# Varying a nanobody against a Bacilli N-6 adenine-specific DNA methylase

Target sequence: MDQELKDSIMGALELVIDPELGVDIVNLGLVYDVEMDEEGKATVTMTLTSMGCPLAGTIVDQVKRALADIPEVKETDVNIVFNPPWSKDMMSRYAKIALGIR

Starting nanobody: QVQLQESGGGLVQAGGSLRLSCAASGRTVRWLPMGWYRQAPGKEREFVATIAYSGITNYADSVKGRFTISRDNAKNTVYLQMNSLKPEDTAVYYCAALRWRRDPPEYENEDDVAYWGQGTQVTVSS

Computed backbone of the complex, before any changes:
Amino acid sequence: MDQELKDSIMGALELVIDPELGVDIVNLGLVYDVEMDEEGKATVTMTLTSMGCPLAGTIVDQVKRALADIPEVKETDVNIVFNPPWSKDMMSRYAKIALGIR
Amino acid sequence: QVQLQESGGGLVQAGGSLRLSCAASGRTVRWLPMGWYRQAPGKEREFVATIAYSGITNYADSVKGRFTISRDNAKNTVYLQMNSLKPEDTAVYYCAALRWRRDPPEYENEDDVAYWGQGTQVTVSS
């Protein structure tokens, strides 16, 4: 996957808001990796702020919708993982300020 | 290929206002962070403002409260509303499209700029 396309995918994912925290999943540090195969299938590897988050399905749906606007993306899979576990140290400076952390 | 076209520069009296526009075209530019930089005669180019696709903004301290960056993602257009203009705001203003980063680019760091516009002159007379 070329860097311009990867940059576009990451930019588009900034519209996906964690509904409990009100901050996007990218600034929260929830997106671990993005890859795309030769058939245009994007795989987003990400985590959640806690195991058993009841809103995981909502976030997955929003990820798929956000990437559907990118012409090169024909299909989106979301791979939820919990290793490494998320911590607040994974947040961007913007997210920490928005949430009043540190 | 990405193209950035600035417009809206000109001559204005101190205390006045101008609105700069930057029309962007290209395959992936819609989702990139965008920004404005400026270069006064005899000085190094300096950061003015950035705006992410999400709408998150950053400003140089020298323009906070006077300048507002905005974007229309449907039109791929970025704006800089400049109010309370001072003679020291006189410069060539450049639109920029930046490589994506999780945090906004640092004020003085041009290494993340992927594409530059040609620039538009702003002159503020006293």

The target was an N-6 adenine-specific DNA methylase from Bacilli, or possibly one domain of it. The largely helical site combined acidic target residues, including E4, E14, D69 and E72, with nonpolar ones such as A12, L15 and I70.

None of these nanobodies was made or assayed; all structures and binding effects were predicted. Numbering is sequential along each chain rather than by an antibody scheme. Each trial mutated the template, meaning the best design so far, and only improvements were carried forward.

## Trial 1: W31->F/E108->Y

The W31->F/E108->Y variant was predicted to bind worse than the template. In CDR1, W31 had rested against target S8, A12, D69, I70 and P71, while binder E108 had no lasting contact. The variant could not be placed reliably, but the smaller ring may have covered that patch less well.

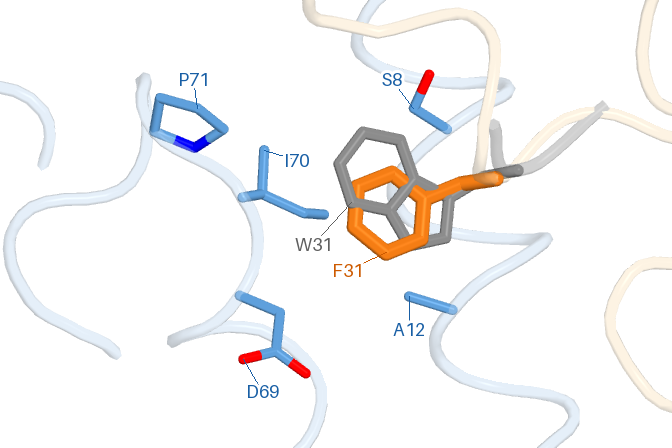
W31->F beside target S8, A12, D69, I70 and P71, with the old side chain gray, the new one orange and target residues blue. In every panel, a dashed line is a polar contact in that particular model; the text goes by what most predictions agree on, which may be fewer bonds.

## Trial 2: S54->Y/I56->F

The binder with S54->Y/I56->F was a weaker predicted hit than the template. These CDR2 residues had touched target E14 and Y94, respectively. No dependable structure emerged, so crowding by the rings was only a possible cause.

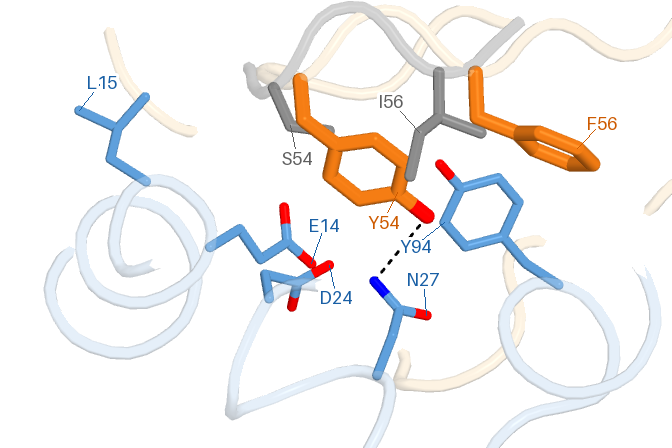
S54->Y/I56->F near target E14, L15, D24, N27 and Y94.

## Trial 3: S54->H

Relative to the template, S54->H seemed to disfavor complex formation in the model. The histidine's contacts were uncertain, but this lone mutation suggested that a ring fitted poorly beside target E14.

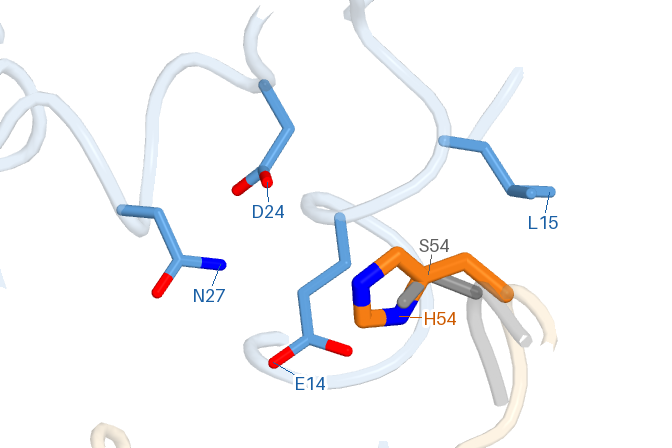
S54->H near target E14, L15, D24 and N27.

## Trial 4: W31->F/A114->D

The pair W31->F/A114->D underperformed the template in the predictions. Binder A114 had made no persistent contact, and the variant's placement was unclear. Tryptophan loss, shared with trial 1, was the likelier cause, though neither trial isolated it.

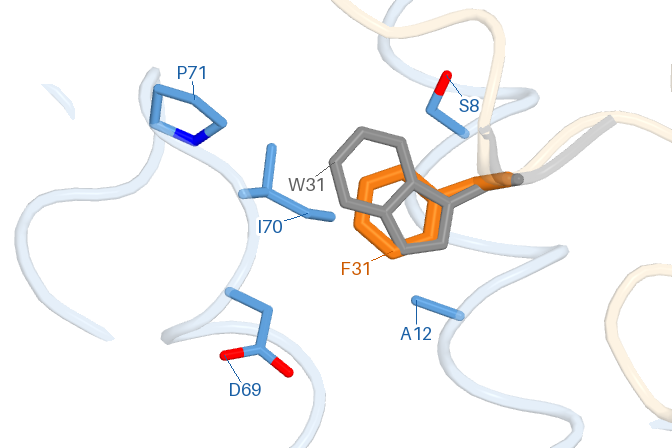
W31->F among target S8, A12, D69, I70 and P71.

## Trial 5: T28->D/D103->E

T28->D/D103->E, compared with the template, was predicted to reduce affinity. Binder T28 had lain against target E4, and binder D103 had hydrogen-bonded to the backbone of target R93. Without a trustworthy structure, both charge repulsion at 28 and an overlong side chain at 103 remained plausible.

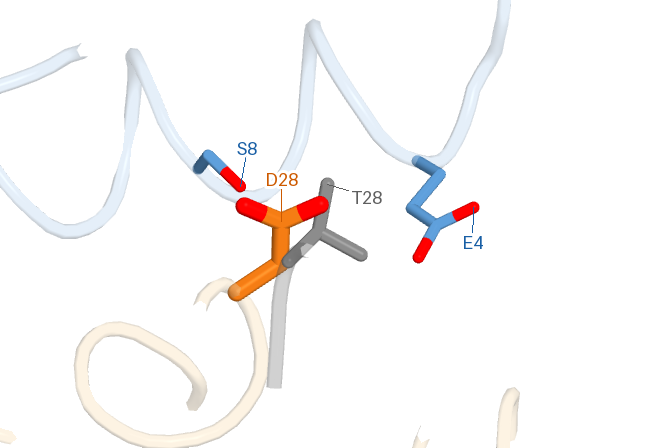
T28->D beside target E4 and S8.

## Trial 6: T28->R/Y53->F

The T28->R/Y53->F variant was predicted to bind better and became the template. Where threonine had touched only target E4, R28 formed salt bridges with target D2, E4 and E72, reached L5 and made a backbone hydrogen bond to S8. Binder F53 retained target A12 and L15 and added G11. A long, positive side chain amid acids probably helped, although the mutations were not tested separately.

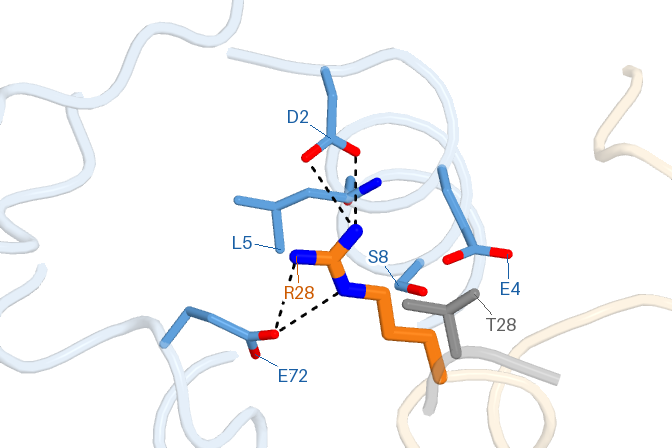
T28->R among target D2, E4, L5, S8 and E72.

## Trial 7: S54->K/D103->S

With S54->K/D103->S, the binder was a far weaker computed hit. Template S54 had contacted target E14, while its D103 only grazed target S92, R93 and Y94. Lysine near a glutamate can form a salt bridge, yet no convincing complex appeared, perhaps because bulk outweighed charge.

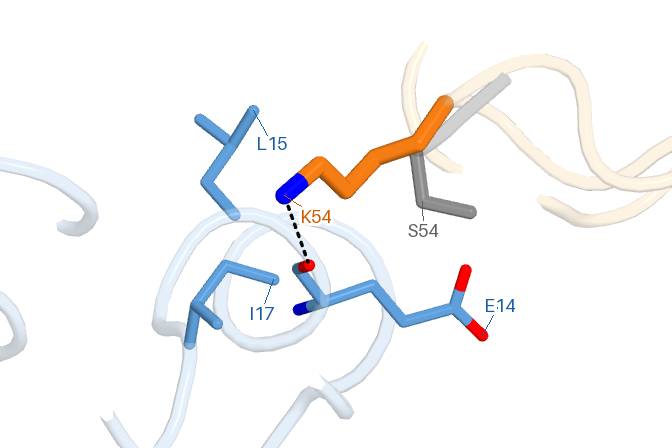
S54->K near target E14, L15 and I17.

## Trial 8: W31->Y

W31->Y appeared to make the modelled complex less favorable. Tyrosine kept target S8, A12 and I70 and hydrogen-bonded to D69, but lost P71. Binder R27 picked up that proline, while R102 lost its packing against target V26 and N27. The new hydrogen bonds apparently could not replace tryptophan's broad surface.

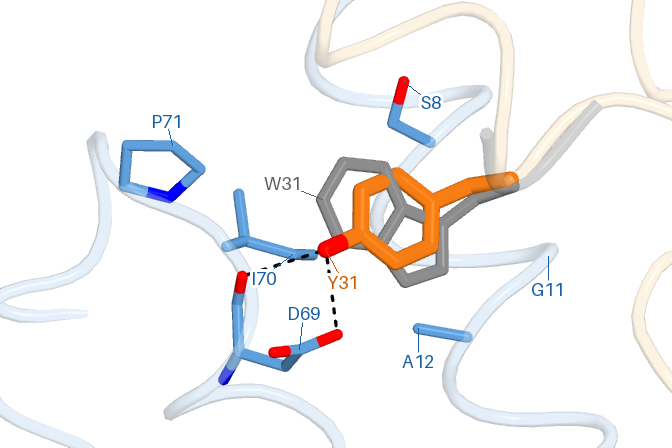
W31->Y among target S8, G11, A12, D69, I70 and P71.

## Trial 9: R28->T/W31->I

The combination R28->T/W31->I fell far below the template in predicted binding. It removed both the arginine that paired with the target's acids and the large CDR1 ring. The resulting geometry was unresolved, and either loss could have dominated.

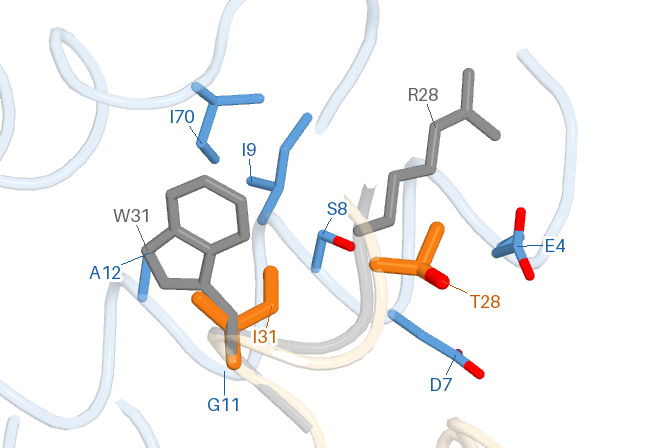
R28->T/W31->I overlaid on the template's pose, near target E4, D7, S8, A12 and I70.

## Trial 10: L32->R/D103->L

L32->R/D103->L was expected to reduce affinity greatly. Binder L32 had leaned on target D7, and binder D103 had skimmed target S92, R93 and Y94. Leucine may have suited that stretch's polar backbone poorly, but no reliable structure showed this.

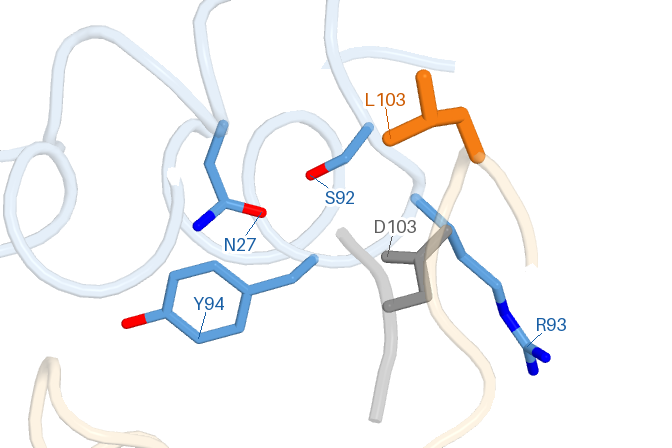
D103->L overlaid on the template's pose, near target N27, S92, R93 and Y94.

## Trial 11: L32->K/P105->S

The L32->K/P105->S variant bound better in the model and became the template. K32 exchanged leucine's contact with target D7 for a salt bridge to E4. Binder position 105 had no stable contact before or after.

Elsewhere, binder R102 gained hydrogen bonds to the backbone of target V26 and N27, although the backbone bonds from binder R28 and W100 to target S8 and D7 disappeared. Charge pairing, a CDR3 adjustment after proline removal, or both could have explained the gain.

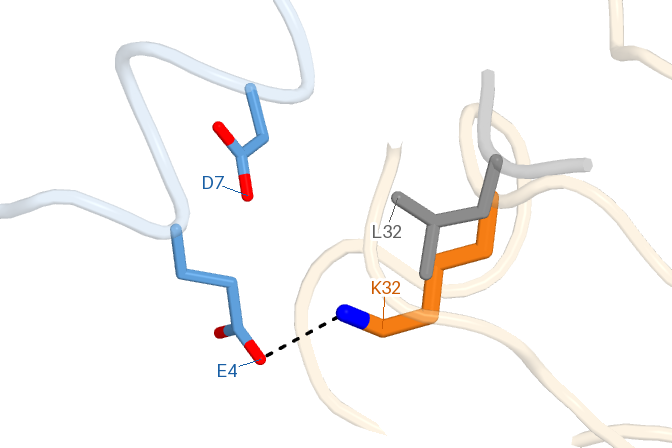
L32->K beside target E4 and D7.

## Trial 12: R28->K/Y115->K

The binder carrying R28->K/Y115->K was a much weaker predicted hit. K28 kept the salt bridge to target E72 but lost those to D2 and E4, and binder position 115 lost its faint contact with target E4. Positive charge alone seemed insufficient, possibly because arginine's broad guanidinium group spans neighboring acids better.

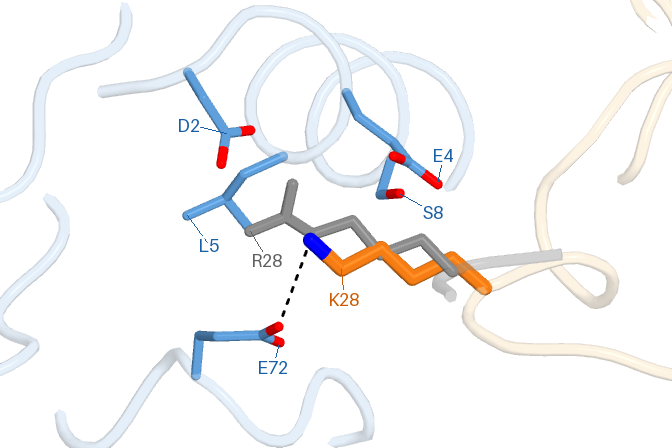
R28->K among target D2, E4, L5, S8 and E72.

## Trial 13: R27->I

Relative to the template, R27->I seemed to disfavor the computed complex strongly. Binder R27 had formed a salt bridge with target D2, which isoleucine cannot do. The variant had no settled placement, but the result pointed to a role for that charge.

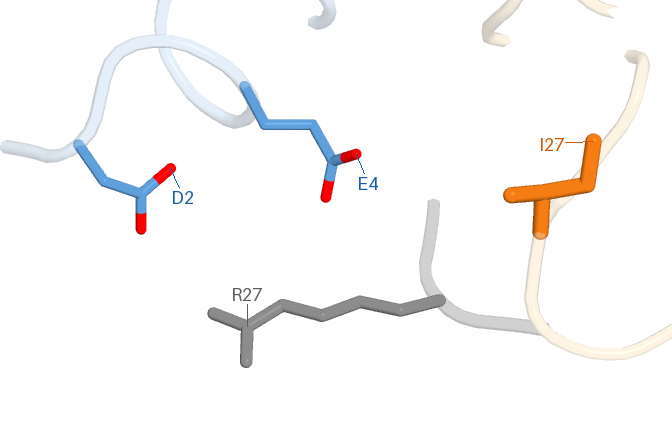
R27->I overlaid on the template's pose, beside target D2 and E4.

## Trial 14: R28->T/W31->I

R28->T/W31->I, repeated on the newer template, underperformed it by a wide predicted margin. T28 offered a hydrogen bond to target E4 in place of the salt bridges. I31 touched target S8, G11 and I70 but missed D69 and P71, suggesting that both replacements lacked reach.

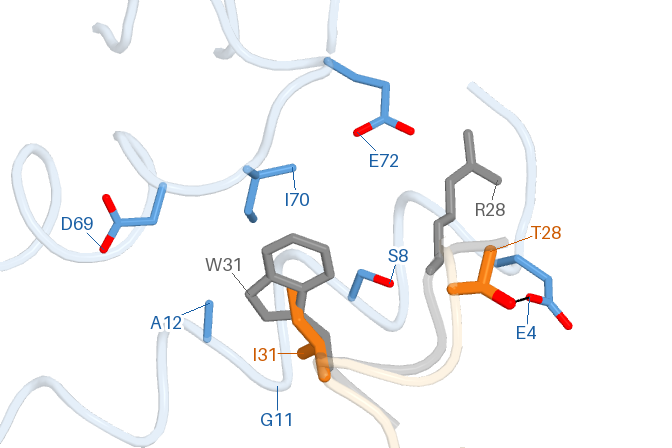
R28->T/W31->I near target E4, S8, G11, D69, I70 and E72.

## Trial 15: S54->G

S54->G was predicted to enhance affinity and was carried into the template. Serine had rested against target E14, whereas glycine hydrogen-bonded to it through the binder's backbone. Neighboring F53 also regained contact with target G11. Removing the side chain probably let CDR2 settle closer, consistent with the setbacks of variants bearing larger residues here.

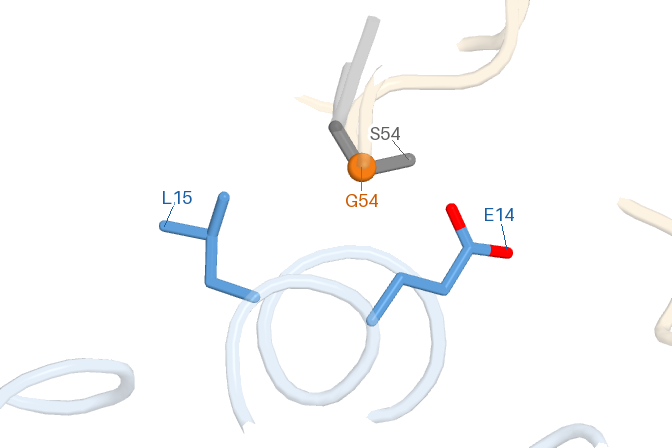
S54->G beside target E14 and L15.

## Trial 16: D103->P

The D103->P variant was predicted to bind far worse. In this template, D103 had hydrogen-bonded to the backbone of target R93 and Y94, but proline only touched S92. Binder R102 also lost its bonds to target V26 and N27. New contacts from binder P104 and a salt bridge from binder E106 to target R93 apparently did not compensate.

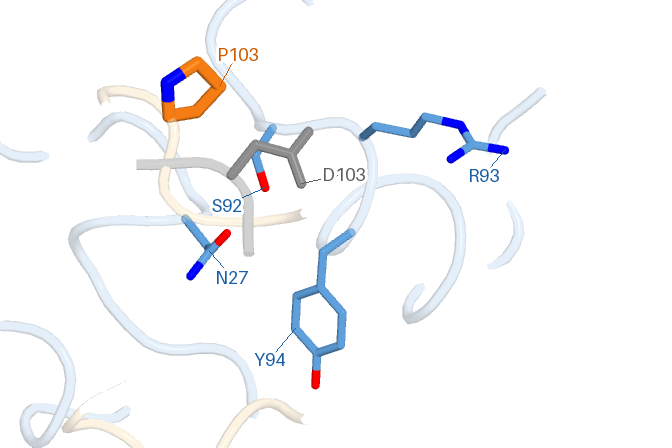
D103->P near target N27, S92, R93 and Y94.

## Trial 17: R30->F/G54->L

With R30->F/G54->L, the binder was a far weaker modelled hit. Template R30 had formed a salt bridge with target D69, and its G54 had bonded to target E14. The new contacts could not be established, leaving lost charge and added bulk as possible causes.

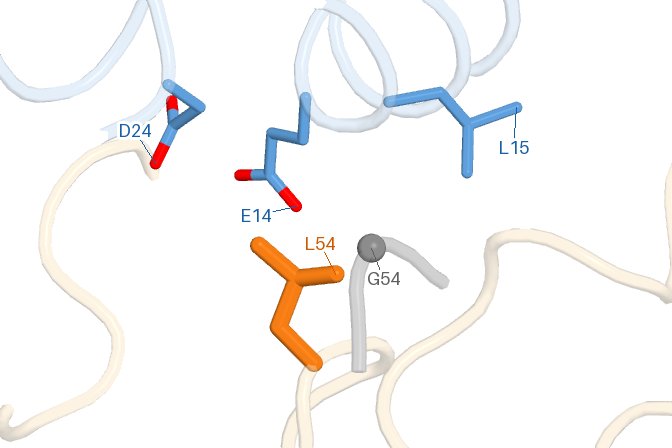
G54->L near target E14, L15 and D24.

## The final design

The best design carried T28->R/L32->K/Y53->F/S54->G/P105->S, from trials 6, 11 and 15. It was predicted to bind far better than the start, with a confidently modelled interface.

Final nanobody: QVQLQESGGGLVQAGGSLRLSCAASGRRVRWKPMGWYRQAPGKEREFVATIAFGGITNYADSVKGRFTISRDNAKNTVYLQMNSLKPEDTAVYYCAALRWRRDPSEYENEDDVAYWGQGTQVTVSS

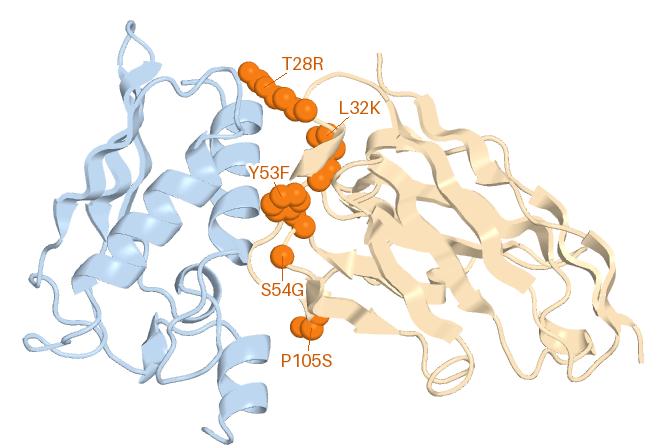
The final complex, with the target pale blue, the binder pale orange and side chains that differ from the start as orange spheres.

## What this target wants from a binder

The predictions favored a positive CDR1: R28 among target D2, E4 and E72, K32 beside E4, and R30 beside D69. Binder R27 also seemed worth keeping, although it was not among the final contacts. The target patch around I70 and P71 preferred the broad ring of binder W31.

In CDR2, the favored design placed nonpolar F53 against target G11, A12 and L15, tiny G54 beside E14, and I56 against Y94. In CDR3, W100, which was never varied, covered target D7, M10, G11 and V26, while binder R102 and D103 supplied hydrogen bonds to the target's backbone.

The predictions argued against replacing the binder's CDR1 arginines, shrinking W31, adding bulk at position 54 or giving up the aspartate at 103.